Designing a minibinder against Dau c 1

A phenylalanine on a helix of Dau c 1, the major carrot allergen, offers a binder a broad aromatic ring to pack against. Nearby lie small alanines, a glutamine that can hydrogen bond, and a hydrophobic pocket lined by strands and loops. All the structures and changes in binding described here come from computation, not experiment.

The target sequence is: MGAQSHSLEITSSVSAEKIFSGIVLDVDTVIPKAAPGAYKSVEVKGDGGAGTVRIITLPEGSPITSMTVRTDAVNKEALTYDSTVIDGDILLGFIESIETHLVVVPTADGGSITKTTAIFHTKGDAVVPEENIKFADAQNTALFKAIEAYLIAN

The starting 65-residue minibinder is: FFDAGHLGFDPELVRLAAERSPAALRRAEAKRDFYRRFYRENGMDNPDAREAVRAIESIIERLKS

Predicted structure:
């Protein structure tokens, strides 16, 4: 059983608390407003804290149909969020789970840096291709920027 | 933020390409067209989205070679 780690950092002029609220605490209301067609549906089972499960269905034409994401921990003081993709064709038959650790760090100028680490727990010696990781980084950053623009505009 | 798991990975494209199927190119082109439209329609047409589309275009070029 293998593990493949990948990190992404995104800088923002928006404060750390506002980013964390937008992408973690209020995510279920923010994403439909910031990027209204990004998900076909999201079924939320839980109160948003540890143990919450989100079943996300992606739009028609998407190469991935669904993912099920469990919230492992939310820390509002540290601005950290931990989650795991536990099911869905996003796991591609060779990924057992995708573990994500997110922190939002304030910067001296009043902005923030969002740091994520994804750990792909793979079967055997399987490796997620570099092209797919580059695509994921670009897509995640594009969604982040859409959310950021929404938060700036209120 | 759920996007760490949203890889844009396409298991059918990987399979078709490994089999050297001509359907691989058609699928890669459909994926490119889907994401171009998706980003434009959802307020996500920014430089990062264009980089995501460019990654698909790179796959298309390799399939043509």
């Amino acid at each position: 059983m293998g593990a493949q780690s990948h990190s992404l950092e995104i800088t923002s002029s928006v404060s750390a608390e506002k980013i964390f609220s937008g992408i973690v605490l209020d995510v279920d209301t923010v994403i439909p407003k910031a990027a209204p067609g990004a998900y076909k549906s999201v079924e939320v089972k839980g109160d948003g804290g540890a143990g919450t499960v989100r079943i996300i269905t992606l739009p028609e034409g998407s190469p991935i149909t669904s993912m099920t994401v469990r919230t492992d921990a939310v820390n509002k003081e540290a601005l950290t969020y931990d989650s795991t993709v536990i099911d869905g064709d996003i796991l591609l038959g060779f990924i057992e789970s995708i573990e994500t650790h997110l922190v939002v760090v304030p910067t001296a100028d009043g902005g923030s840096i969002t740091k994520t680490t994804a750990i792909f727990h793979t079967k055997g010696d399987a490796v997620v291709p570099e092209e797919n990781i580059k695509f994921a980084d670009a897509q995640n950053t594009a969604l982040f920027k859409a959310i950021e623009a929404y938060l700036i505009a209120n | 933020f759920f996007d760490a798991g949203h890889l844009g990975f396409d298991p059918e494209l990987v399979r078709l390409a490994a089999e050297r199927s001509p359907a691989a190119l058609r699928r890669a082109e459909a994926k490119r067209d889907f994401y171009r439209r998706f980003y434009r329609e959802n307020g996500m047409d920014n430089p990062d989205a264009r980089e995501a589309v460019r990654a698909i275009e790179s796959i298309i070029e390799r399939l043509k070679s």

At the start, binder Y35, A52 and I56 surround that phenylalanine, target F135, while binder Y39 hydrogen bonds to target Q139. The binder's N-terminal loop reaches target L92, F120 and L143. Each variant is built on and compared with the baseline, meaning the best design so far. Mutations always refer to the binder.

A4S with A49M gives a large predicted loss. Binder A4 only grazes target N140, and A49, on the binder's third helix, lightly touches target A138 and A142. The variant cannot be placed reliably. Methionine may crowd the target helix, but its effect cannot be separated from the serine's.

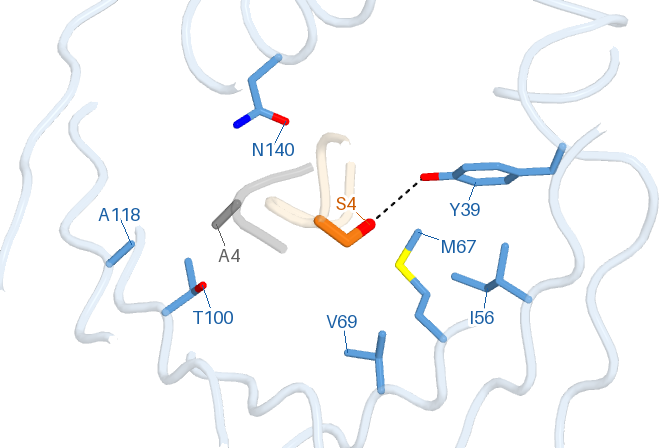
A4S near target Y39, M67 and N140, with the old side chain gray, the new one orange and target residues blue. In every panel, a dashed line is a polar contact in that particular model; the description keeps to bonds found in a majority of the models.

P11I with N42E makes the modelled interaction much weaker. In the baseline, binder P11 rests on target L92, and binder N42 hydrogen bonds to the backbone of target G37. No dependable complex emerges. Glutamate cannot donate a hydrogen bond as asparagine can, and losing proline could loosen the start of the binder's first helix.

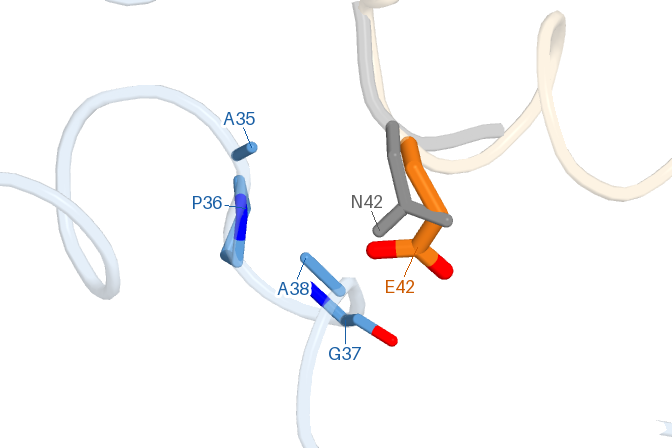
N42E beside target A35, P36, G37 and A38.

L7I with F34V underperforms badly in silico. Binder L7 normally meets target F120 and A136, and binder F34 covers target G61 and S62. The new binding geometry is uncertain, though valine probably covers less of that loop than a flat ring does.

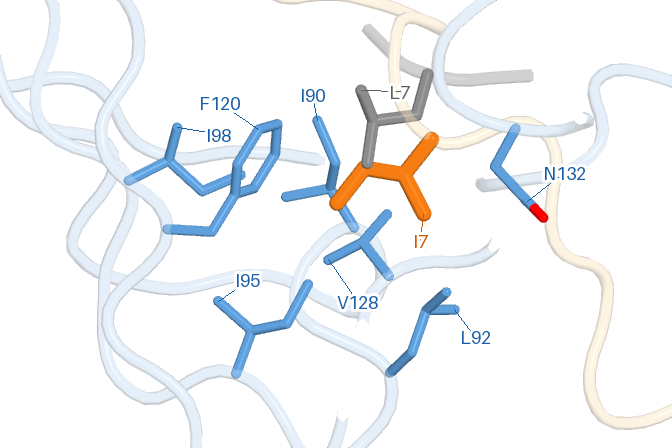
L7I among target I90, L92, F120 and N132.

L7M with A49G brings a large predicted gain and becomes the baseline. Methionine gives up leucine's packing on target F120 and A136 for glancing contacts with L58, S62, F135 and Q139. Glycine brushes target A138 and A142 just as alanine does. These contacts do not explain the gain, although removing a methyl group might let the helices settle closer.

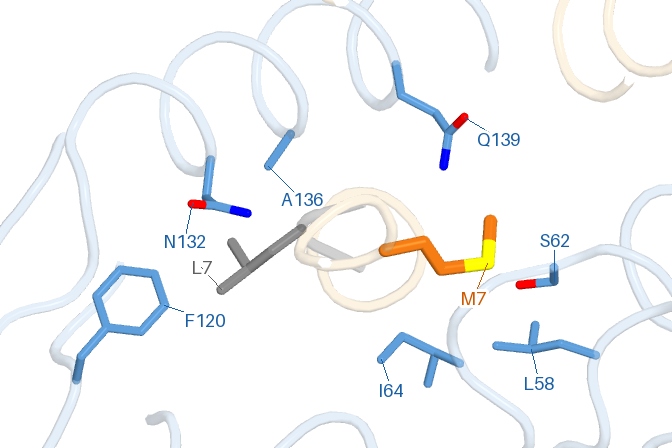
L7M with target L58, S62, F120, A136 and Q139.

With F9Y and R62K, computed binding goes down. Tyrosine keeps phenylalanine's contact with target L92 and adds F94 and N132, while lysine just reaches target E131 where arginine has no stable partner. The added contacts leave the loss unexplained; one possibility is the cost of burying tyrosine's hydroxyl.

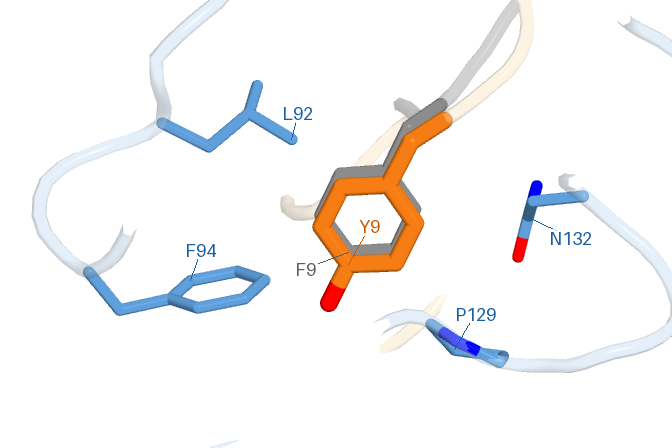
F9Y against target L92, F94, P129 and N132.

The N46I, G49E variant is far less likely to bind, by the model, and has no trustworthy placement. Isoleucine cannot reproduce the hydrogen bond from binder N46 to the backbone of target A142. Glutamate puts bulk and charge where glycine skims target A138 and A142, which offer no countercharge. Either could be responsible.

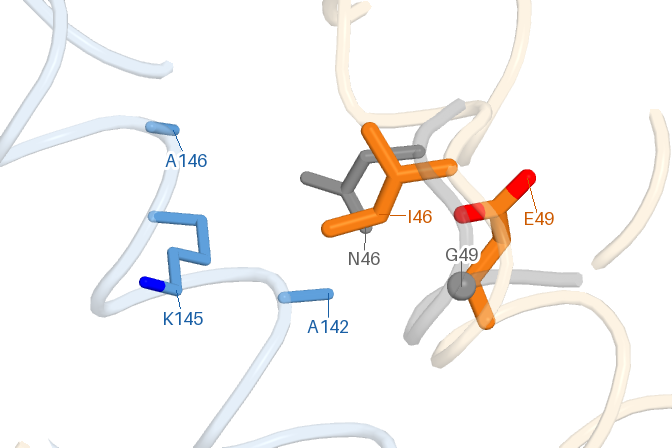
N46I and G49E near target A142, K145 and A146.

A52G with I56K sends computed binding sharply down. Both original side chains lie against target F135, and the model cannot settle on a complex without them. Removing a methyl group and introducing a charge plausibly spoils the ring's nonpolar surroundings.

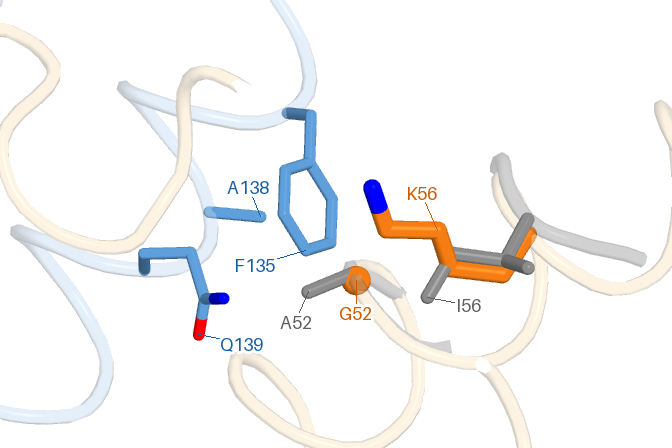
A52G and I56K beside target F135, A138 and Q139.

A4I, N42Y and I56Y together produce a large predicted loss. In the baseline, binder A4 grazes target N140, binder N42 bonds to the backbone of target G37 and A38, and binder I56 leans on target F135. Every replacement is bigger, so crowding is a reasonable guess, but there is no reliable structure to check.

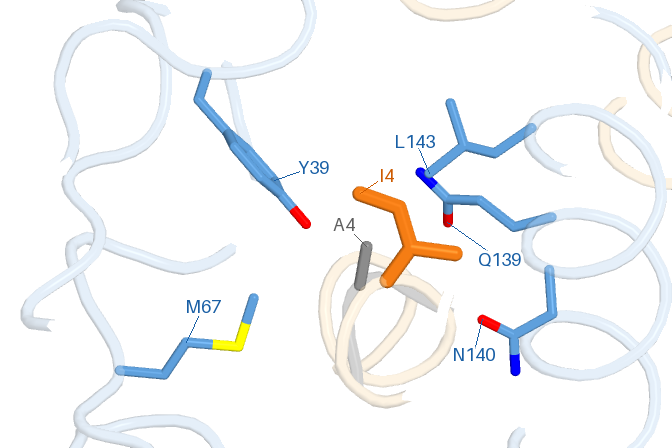
A4I amid target Y39, M67, N140 and L143.

A52Q with I59L greatly weakens the modelled interaction. Binder A52 sits against target F135, whereas binder I59 has no lasting contact. The variant's position is unresolved. A longer, polar glutamine beside the ring is the likelier cause, though it is not tested alone.

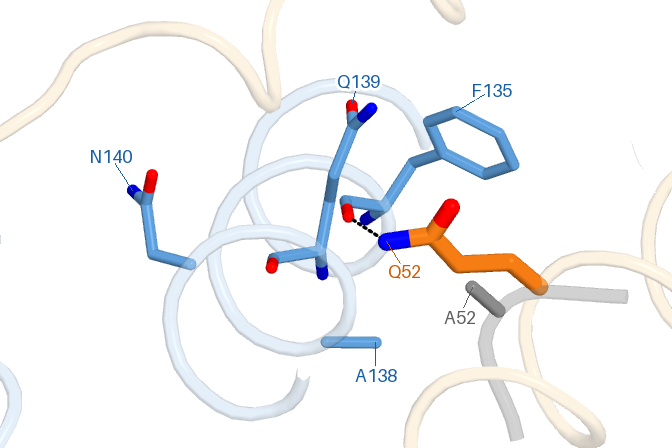
A52Q next to target F135, A138 and Q139.

M7L with A55I outperforms the baseline in silico, and both are carried forward. The restored leucine packs against target I90, replacing methionine's faint contacts. Isoleucine reaches target K134 and F135, where alanine makes no consistent contact, and binder I59 now meets target E131. Fuller cover of the target helix may be the benefit. Doing well without methionine also hints that A49G mattered in the earlier pair.

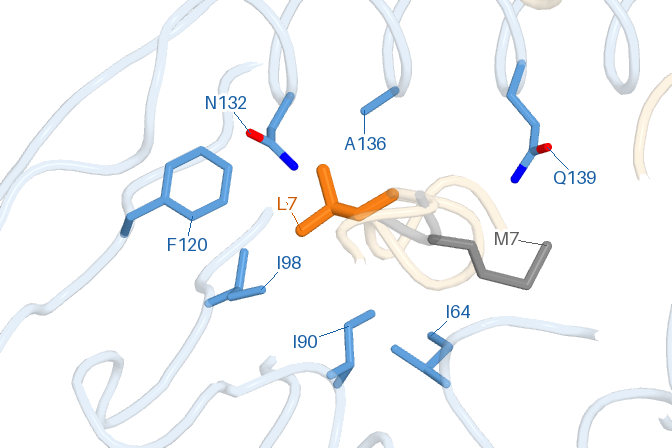
M7L among target I90, F120, A136 and Q139.

G5V with G43I lowers computed binding steeply. Valine presses on target Y39 and M67, where glycine only brushes M67 and I90. Isoleucine adds a light touch on target A34 to the one on A146, and binder D3 gains a backbone hydrogen bond to target N140. The contacts do not account for the drop; these loops may need backbone shapes that favor glycine.

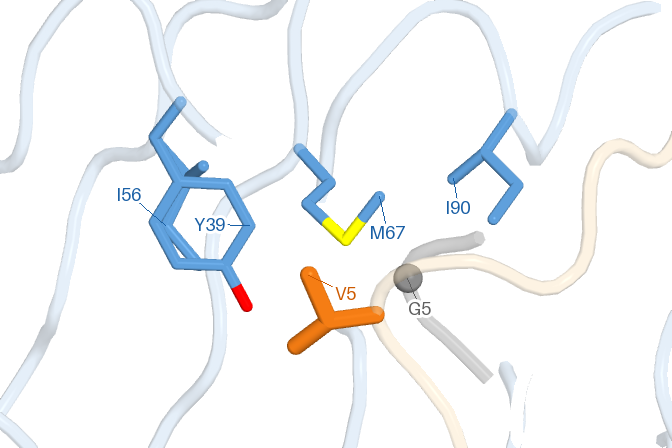
G5V with target Y39, I56, M67 and I90.

Y39L with D48I is a large predicted loss. Leucine loses tyrosine's hydrogen bond and packing with target Q139 and finds no stable substitute. Isoleucine keeps aspartate's contact with target T141 but trades A142 for A138. Binder F2 also leaves target I10, and binder E51 leaves target A138. The missing hydrogen bond is a plausible contributor.

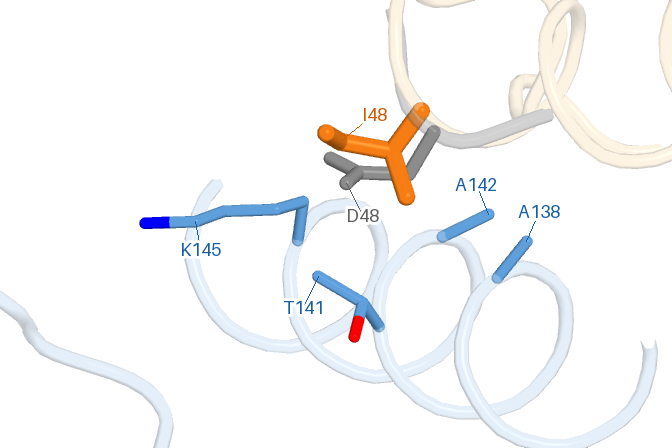
D48I along target A138, T141, A142 and K145.

H6L with F9S leaves computed binding about the same, so the baseline stays. Leucine exchanges histidine's hydrogen bonds to target Q139 for packing on I90 and I98. Serine only skims the area where phenylalanine contacts target L92, F94, P129 and N132. Binder D10 gains a backbone hydrogen bond to target N132 and binder L13 reaches target F135, while other contacts with target I10, P59 and P63 go. These changes may cancel out.

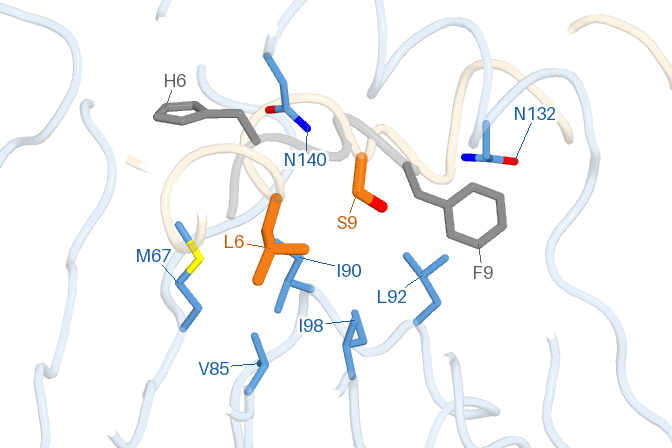
H6L and F9S near target I90, L92, I98 and N132.

Y39V with N46E makes the design much less likely to bind, by the model, and yields no credible complex. The original side chains hydrogen bond to target Q139 and the backbone of A142, respectively. Neither valine nor charged glutamate has a side-chain donor, so both bonds are probably lost.

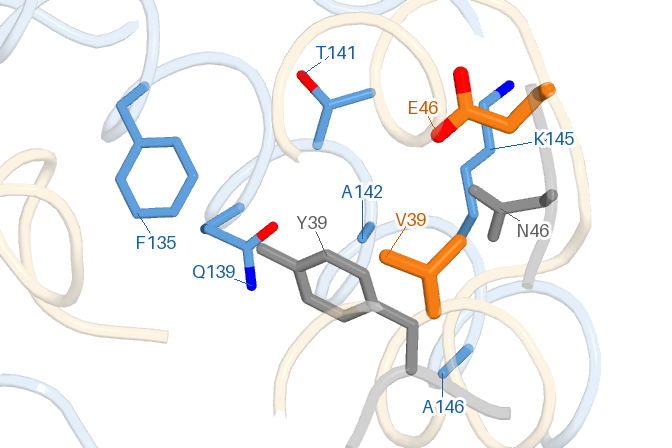
N46E and Y39V with target F135, Q139, A142 and K145.

F2T with M44F underperforms by a wide margin in silico. Threonine swaps phenylalanine's packing on target I10, N140 and F144 for slight touches on I31, Y39 and L143. Binder F44 keeps methionine's contacts with target A142 and L143 and adds A35, A38 and A146, but binder N42 loses its bond to target A38. Poorer burial at binder position 2 or crowding at 44 could outweigh new contacts elsewhere.

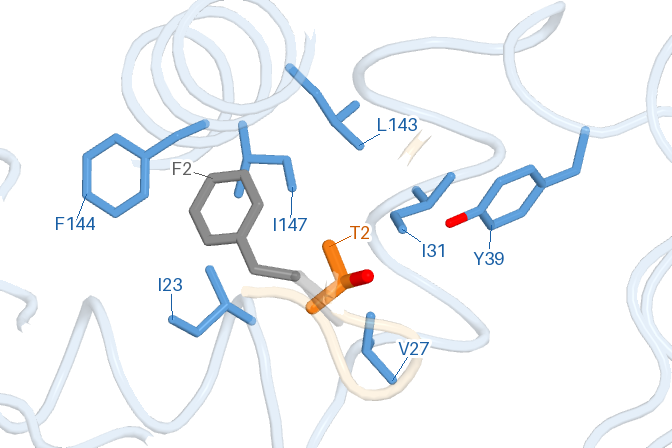
F2T among target I31, Y39, L143 and F144.

With F1V and N46W, the modelled interaction gets far weaker. Binder F1 nestles among target I23, L143, F144 and I147, whereas valine lies by target R54 and makes a backbone hydrogen bond to target Y39. Tryptophan rests on target K145 and lacks asparagine's bond to A142. Binder F9 also leaves target L92, suggesting a wider shift of the N-terminal loop.

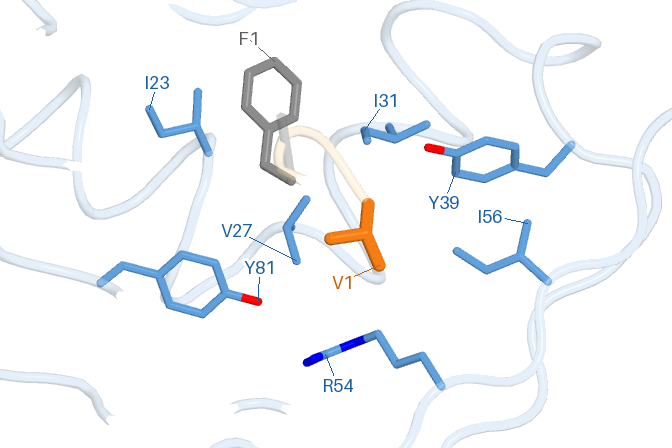
F1V with target I23, Y39, R54 and Y81.

D3P, A4Q and F9M together raise computed binding, and all are kept. Proline lies against target Y81, replacing aspartate's contact with V69 and hydrogen bond to S83. Where alanine grazes target N140, glutamine packs against target Y39 and makes a backbone hydrogen bond to it. Methionine retains target L92 and trades F94, P129 and N132 for I90 and F120. Binder L13 and V14 also engage target F135, P129 and E131, though binder F2 and K31 lose contacts. A stiffer loop and a flexible hydrophobic side chain may fit the pocket better, but no single mutation can take the credit.

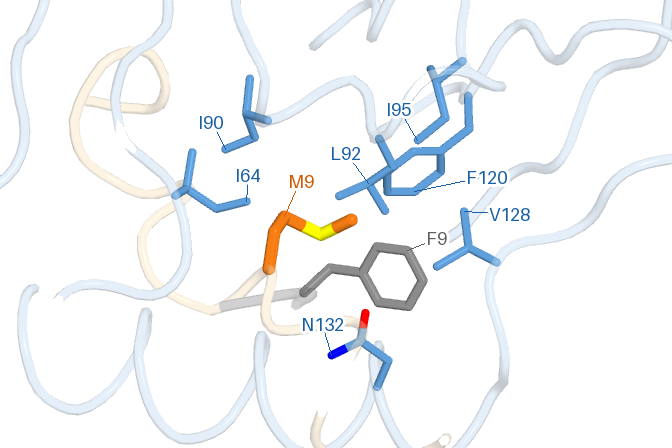
F9M among target I90, L92, F120 and N132.

That variant is the best overall, a large predicted gain over the start with a confidently modelled interface. It carries D3P, A4Q, F9M, A49G and A55I: FFPQGHLGMDPELVRLAAERSPAALRRAEAKRDFYRRFYRENGMDNPDGREAVRIIESIIERLKS

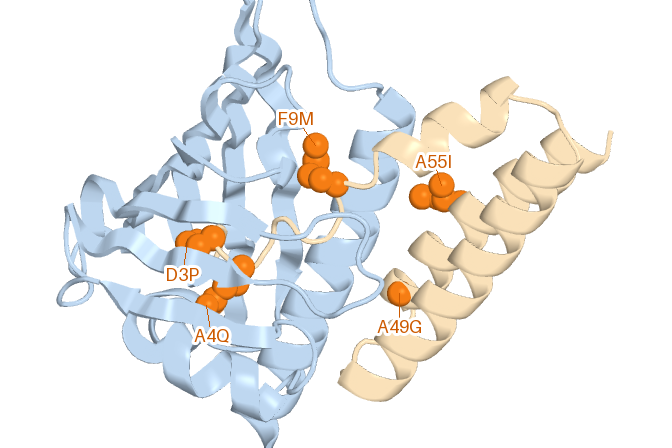
The whole final complex, with the target pale blue, the binder pale orange and side chains that differ from the start as orange spheres.

The predictions favor a largely nonpolar collar around target F135, built from binder L13, Y35, I55, I56 and a small A52. They also favor keeping side-chain hydrogen bonds from binder Y39 to target Q139, binder N42 to the backbone of target G37 and A38, and binder N46 to the backbone of target A142. In the binder's N-terminal loop, the preferred combination has phenylalanines at 1 and 2, proline and glutamine at 3 and 4, and hydrophobic leucine and methionine at 7 and 9.

Because the mutations come in groups, the cautions are inferences. By the model, it is best to avoid bulk at binder glycines 5, 43 and 49, polar or charged replacements at binder 52 and 56, and swaps that remove the hydrogen bond donors at binder 39, 42 and 46, even when they add contacts.